The target is catabolic 3-dehydroquinase 1 from Aspergillus fumigatus.

Target sequence: MGKSILLINGPNLNLLGTREPHIYGNTTLADVEASCKAHAESLGATLATFQSNHEGAIIDRIQAARGNVDGIIINPGAFTHTSVAIRDALLGVGIPFIELHVSNVHAREPWRHHSYFSDKAAGIIVGLGVYGYKVAVEHVALNFKERAAL

Starting minibinder sequence: MILQLIEDKDGPQLNIILKDPNLEGKDEVEYDVTEEEMKKVLEKFFSKELAEEIIEEAKKYKGVKYKVILRKHF

Computed backbone of the complex, before any changes:
Amino acid sequence: MGKSILLINGPNLNLLGTREPHIYGNTTLADVEASCKAHAESLGATLATFQSNHEGAIIDRIQAARGNVDGIIINPGAFTHTSVAIRDALLGVGIPFIELHVSNVHAREPWRHHSYFSDKAAGIIVGLGVYGYKVAVEHVALNFKERAAL
Amino acid sequence: MILQLIEDKDGPQLNIILKDPNLEGKDEVEYDVTEEEMKKVLEKFFSKELAEEIIEEAKKYKGVKYKVILRKHF
Repeated sequence: MGKSILLINGPNLNLLGTREPHIYGNTTLADVEASCKAHAESLGATLATFQSNHEGAIIDRIQAARGNVDGIIINPGAFTHTSVAIRDALLGVGIPFIELHVSNVHAREPWRHHSYFSDKAAGIIVGLGVYGYKVAVEHVALNFKERAAL
Repeated sequence: MILQLIEDKDGPQLNIILKDPNLEGKDEVEYDVTEEEMKKVLEKFFSKELAEEIIEEAKKYKGVKYKVILRKHF
């Protein structure tokens, strides 16, 4: 079959579309997930989605993807700056991943915080709003390798 | 690759940052490119349709500039 893609959203991203709409817009996480699933299907891929505010749940979901997923797209939210544990889970399963951030418009400095993911991510997408999810799905669908092809 | 739409003191920018391990004498090199040149670069990673959509999102920011950045290391 086509590629299997896992989209993970970290803490508070379940509030997308209702929180700070002048920054994040009015598109809900459910809207993003539906649009991205349709987009993946149009490219011959499948998309599974997962959101949690709990670090351990994200780790467990990453581990469950081992051997079953060709690429991970992760918007880690605040865990970007704190979670060595999620970083280690991603490295431990050996699945290439895209680090994704909806907005960089709050940052007036050249940088905000260290990311525990950026040095190991296969790609990074920042500041495209909710549109970044579609961009990430397409990048994985077109450019990552299938497990069976290895 | 890194694809970013940011705003700094010089205004809005759509940047793509690509790894070039053969870059001699510098850690990175920046090229100011046209909208059409950026679209062609994006088409190496995305469909023509999505490359156009990325450009249209960037154009919502008045005066957006486009850069291709080659970086020896990420």

All structures and binding outcomes here are computed predictions, and none has been measured.

## Trial 1: Positions 1 and 61

M1S+Y61M is predicted to bind more loosely than the parent, meaning the best design so far, here the starting sequence. In the binder's first strand, S1 keeps the backbone hydrogen bond to target I124 but loses methionine's contact with target H139. Binder loop residue 61 also loses a faint contact with target V105. Reduced packing may explain the result, though neither replacement is tested alone. Both are discarded.

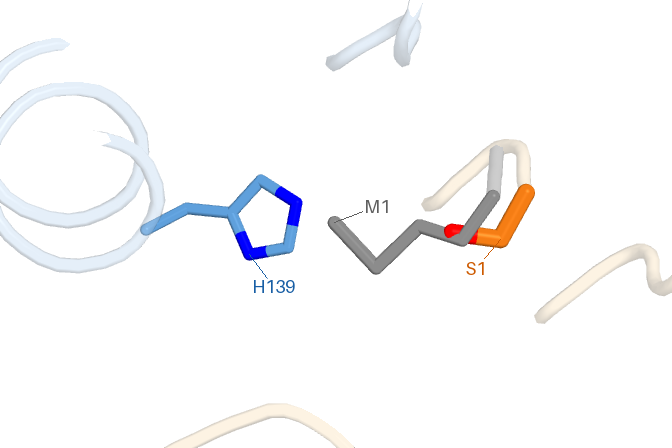
M1S beside target H139, with the old side chain gray, the new one orange and the target blue. These views use one predicted model apiece and draw its polar contacts as dashes; the discussion ignores those that don't recur across predictions.

## Trial 2: Positions 4 and 5

Carrying Q4T+L5Y, the modelled complex appears less stable than the parent. Binder T4 sits more closely against target V126, while Y5 keeps its backbone bond to V126 but leaves target L128 for N104 and G127. Leucine may suit the nonpolar L128 better than the bulkier tyrosine does, although either replacement could be responsible. The parent stands.

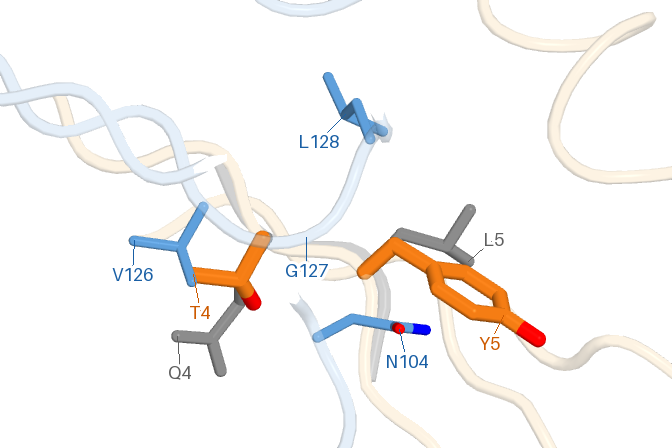
Q4T+L5Y with target N104, V126, G127 and L128.

## Trial 3: Positions 4 and 61

Q4E+Y61R appears beneficial to predicted binding. Binder E4, like the glutamine before it, only grazes target V126, and R61 exchanges a marginal contact with target V105 for one with G127. Both replacements put charge at the fringe of the interface, but the contacts do not explain the gain. The pair is carried forward.

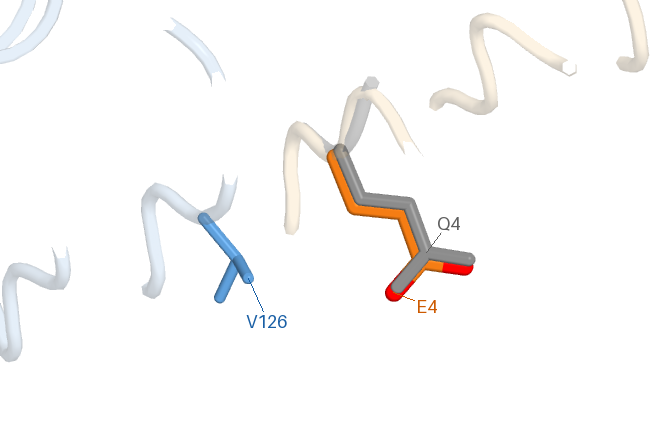
Q4E beside target V126.

## Trial 4: Positions 4 and 46

With E4F+F46L, the binder is predicted to hold the target less firmly. Binder F4 rests against target V126. In the loop between the binder's helices, L46 still meets target V135 and E138 but no longer reaches H139, and binder L50 and E53 both lose target Y131. Removing the ring at 46 may loosen this region, but E4F could also account for the result. Neither is kept.

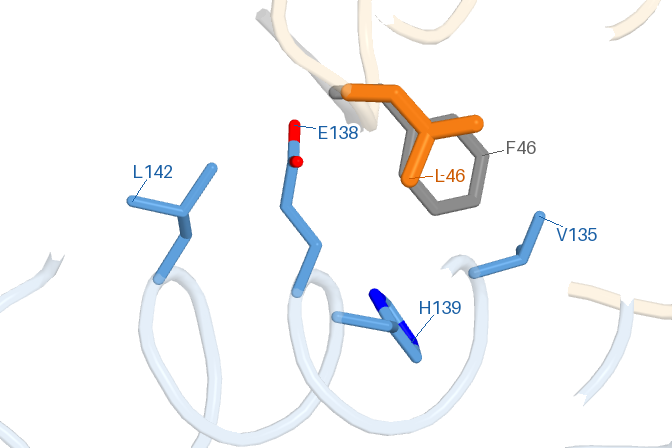
F46L with target V135, E138, H139 and L142.

## Trial 5: Position 4

E4W is expected to give a looser complex than the parent. The tryptophan lies against target H106 and V126, where glutamate hardly made contact, so added packing does not ensure improvement. This strand position may accommodate a large ring poorly, or may benefit from negative charge. Binder E4 stays.

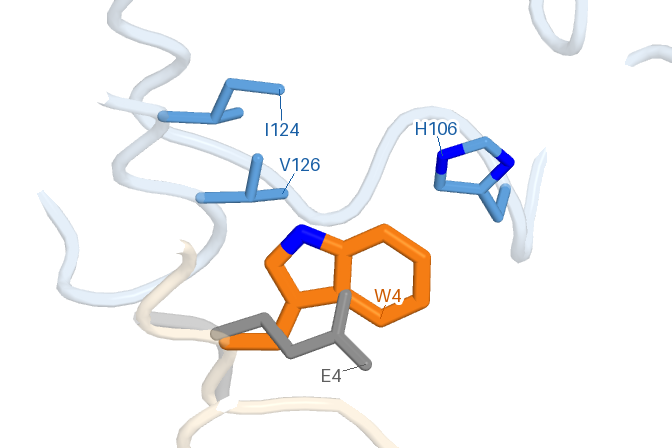
E4W with target H106, I124 and V126.

## Trial 6: Positions 46 and 57

Carrying F46M+E57M, the complex is computed to be less stable than the parent. Binder M46 retains target E138 but loses V135 and H139. In the binder's second helix, M57 gains packing against target L128 and Y131, while L50 and E53 lose their hold on Y131. A flexible methionine may cover the target helix less well than a ring at 46, though the two effects cannot be separated. The pair is dropped.

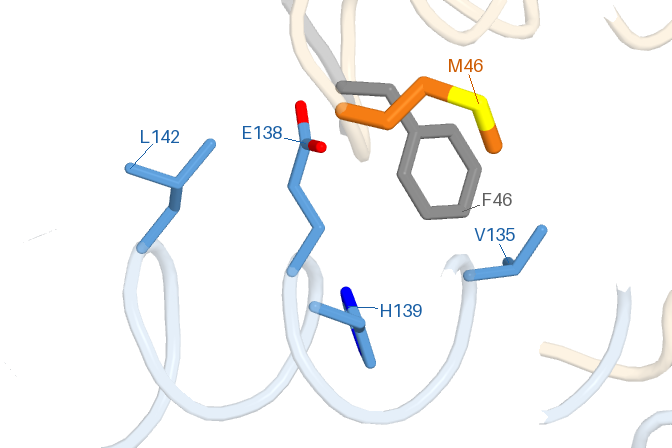
F46M with target V135, E138, H139 and L142.

## Trial 7: Positions 3 and 47

L3F+S47K appears detrimental to modelled binding. Binder F3 preserves the strand pairing and extends to target V135. Binder K47 touches target L43 and keeps its backbone bond to target E138, but the hydrogen bond from the serine hydroxyl is gone. Binder L50 and E53 again lose target Y131. These losses plausibly outweigh the new packing, and the parent is retained.

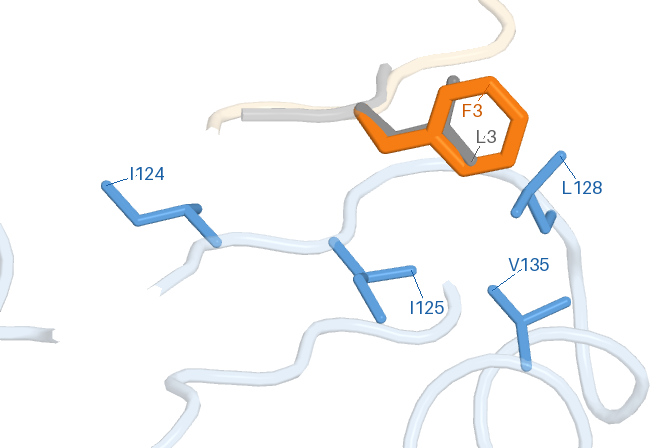
L3F with target I124, I125, L128 and V135.

## Trial 8: Positions 2 and 5

With I2V+L5E, the binder's predicted hold is slightly less firm. Binder V2 still meets target I124, and E5 keeps both the backbone bond to target V126 and the contact with L128. Elsewhere, binder L3 loses target L128 and binder L50 loses target V135. A small penalty is consistent with intact strand pairing but thinner nonpolar packing. Neither replacement is adopted.

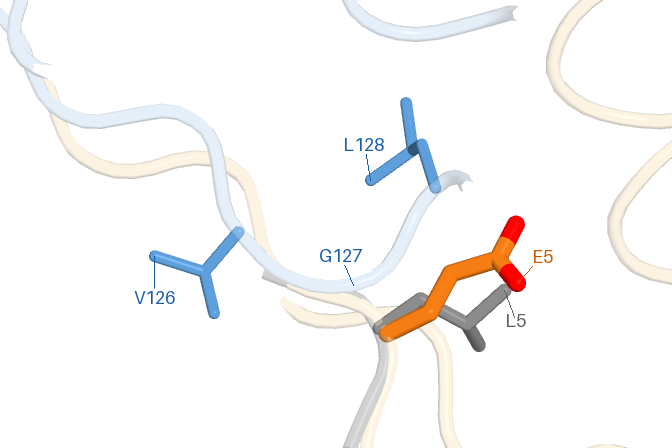
L5E with target V126, G127 and L128.

## Trial 9: Positions 1 and 3

M1N+L3M is predicted to bind far more loosely than the parent. Binder N1, like S1 earlier, loses target H139. Binder M3, like F3, reaches target V135 while binder L50 and E53 lose target Y131. The parallels suggest that position 1 needs a long nonpolar side chain and that extra reach at 3 disturbs the binder's second helix, but neither effect is isolated. The parent stands.

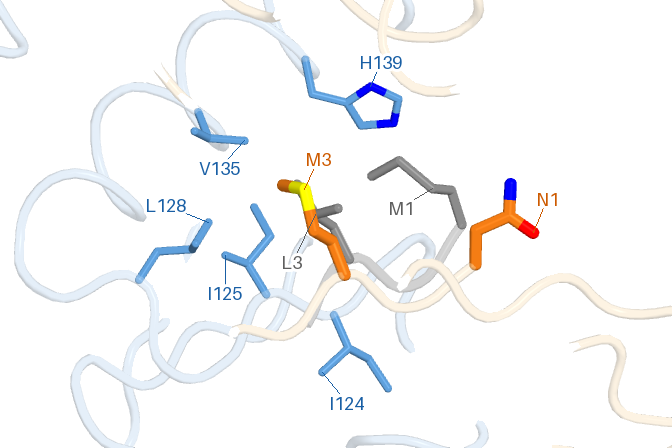
M1N+L3M with target I124, I125, L128, V135 and H139.

## Trial 10: Position 4

Carrying E4F alone, the modelled complex appears less stable than the parent. The ring contacts target E109, W111 and V126, while binder L3 loses target L128. As with tryptophan, a larger contact surface seems not to repay the loss of glutamate, so E4 remains. The result also shows that the decline in trial 4 cannot simply be assigned to F46L.

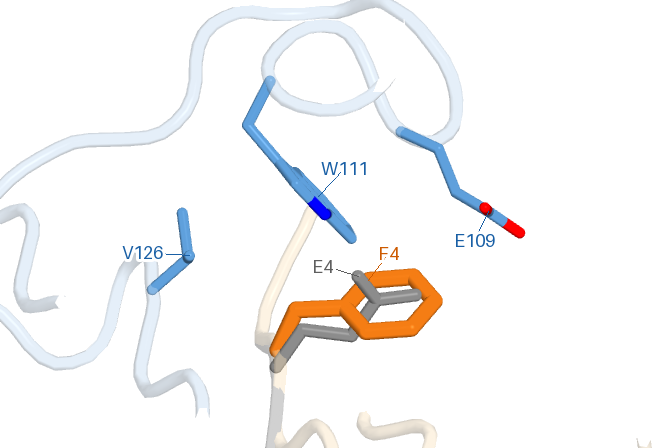
E4F with target E109, W111 and V126.

## Trial 11: Positions 46 and 50

F46W+L50T appears strongly beneficial to predicted binding. Binder W46 keeps phenylalanine's contacts with target V135, E138 and H139, and its indole NH adds a hydrogen bond to the V135 backbone. Binder T50 gives up leucine's packing against target Y131, K134 and V135, but stays against E138 and now hydrogen bonds to it. The new polar bonds may underlie the gain, although each replacement's share is unknown. Both enter the parent.

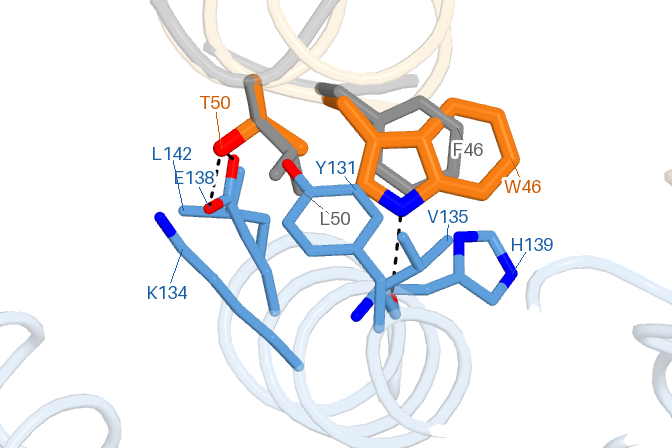
F46W+L50T with target Y131, K134, V135, E138, H139 and L142.

## Trial 12: Positions 48 and 52

With K48P+E52K, the binder is expected to hold the target about as firmly as the parent does. Both positions lie in the binder's second helix and make no lasting contact with the target, before or after, which probably explains their tolerance. Some contacts shift along the binder's first strand without evident net effect. The parent is unchanged.

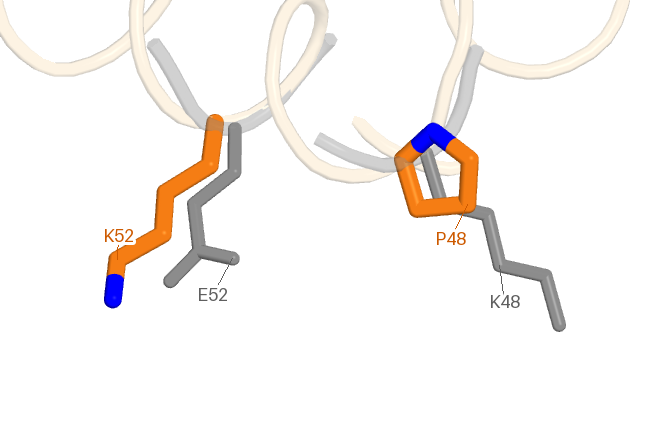
K48P+E52K, with no target residue near enough to be drawn.

## Trial 13: Position 45

F45Q is predicted to bind slightly more tightly than the parent. This residue in the binder's first helix keeps its backbone bond to target N143, and the glutamine amide hydrogen bonds to target H139, against which the ring only rested. A polar partner may suit this side of the histidine a little better. Q45 is carried forward.

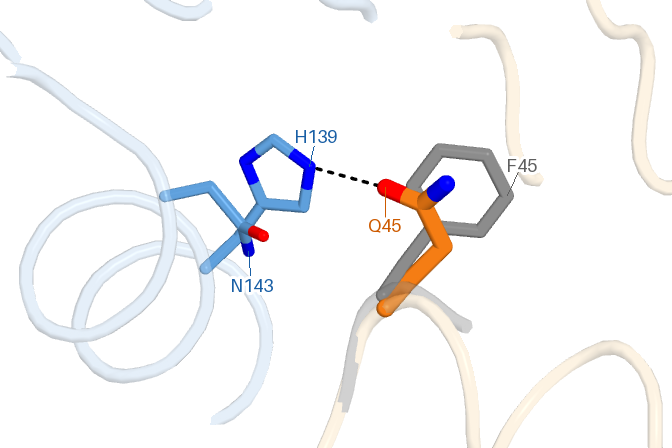
F45Q with target H139 and N143.

## Trial 14: Position 46

Carrying W46L, the complex is computed to be far less stable than the parent. Leucine still touches target V135, E138 and H139, but its side chain cannot bond to the V135 backbone, and binder Q45 loses its bond to target H139. This single replacement shows that W46 matters in the model, probably through both its broad ring and its hydrogen bond donor. Tryptophan stays.

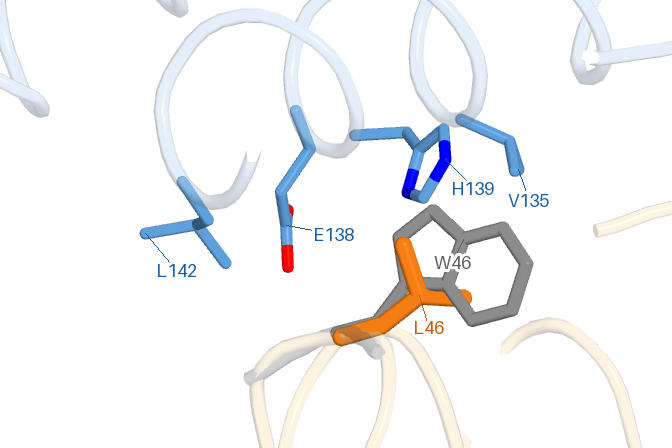
W46L with target V135, E138, H139 and L142.

## Trial 15: Positions 4 and 7

E4V+E7Q is probably detrimental to predicted binding. Binder V4 settles against target W111 and V126, while Q7 only brushes the target from N104 to A107, much as E7 brushed N104. Binder M1 loses its backbone bond to target A122. The result is uncertain and involves two replacements, but it agrees with the other nonpolar residues tried at 4. The pair is not kept.

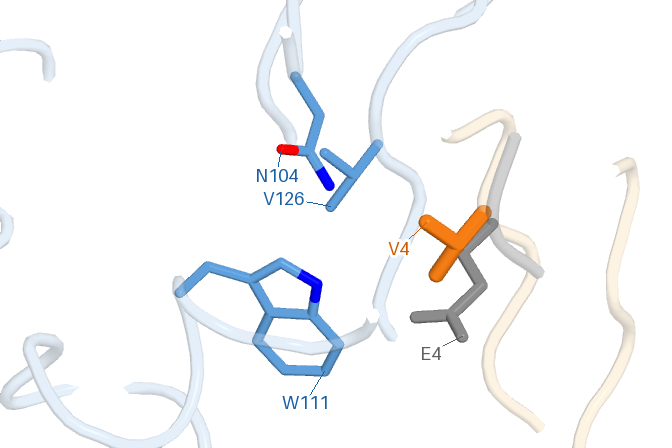
E4V with target N104, W111 and V126.

## The resulting design

The best design carries Q4E+F45Q+F46W+L50T+Y61R and is predicted to bind far better than the starting sequence, with a confidently modelled interface.

Final sequence: MILELIEDKDGPQLNIILKDPNLEGKDEVEYDVTEEEMKKVLEKQWSKETAEEIIEEAKKRKGVKYKVILRKHF

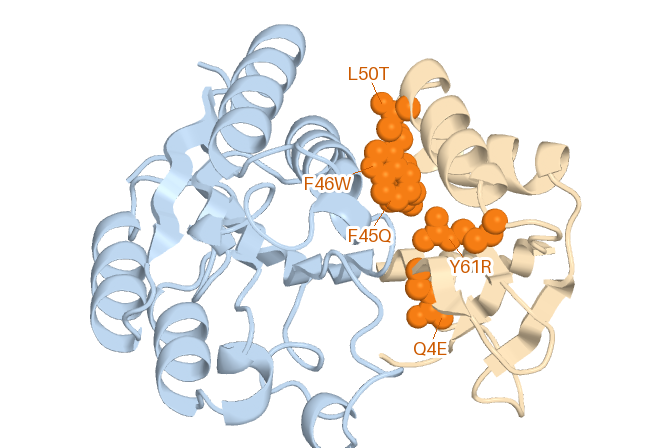
The final complex, with the target pale blue, the binder pale orange and the side chains that differ from the start as orange spheres.

## What the target asks of a binder

The predictions favor a binder strand whose residues 1, 3 and 5 form backbone bonds with target A122, I124 and V126. Nonpolar side chains support this pairing: binder M1 against target H139, binder I2 against target I124, and binder L3 and L5 against target L128. Glutamate is the preferred residue tried at binder position 4, though its gain comes together with R61 and neither makes close contact.

Against the target helix, the clearest preference is for tryptophan at binder position 46, which combines broad packing with a bond to the V135 backbone. Around it, the models favor neutral hydrogen bonding side chains: binder Q45 for target H139, and binder S47 and T50 for target E138. Binder E53 bonds to target Y131 and forms a salt bridge with K134, while binder I54 covers target V135.

The predictions argue most directly against aromatic residues at binder position 4 and leucine in place of W46. Paired replacements also caution against short polar residues at binder position 1, longer side chains at 3, and changes that draw binder E53 away from target Y131.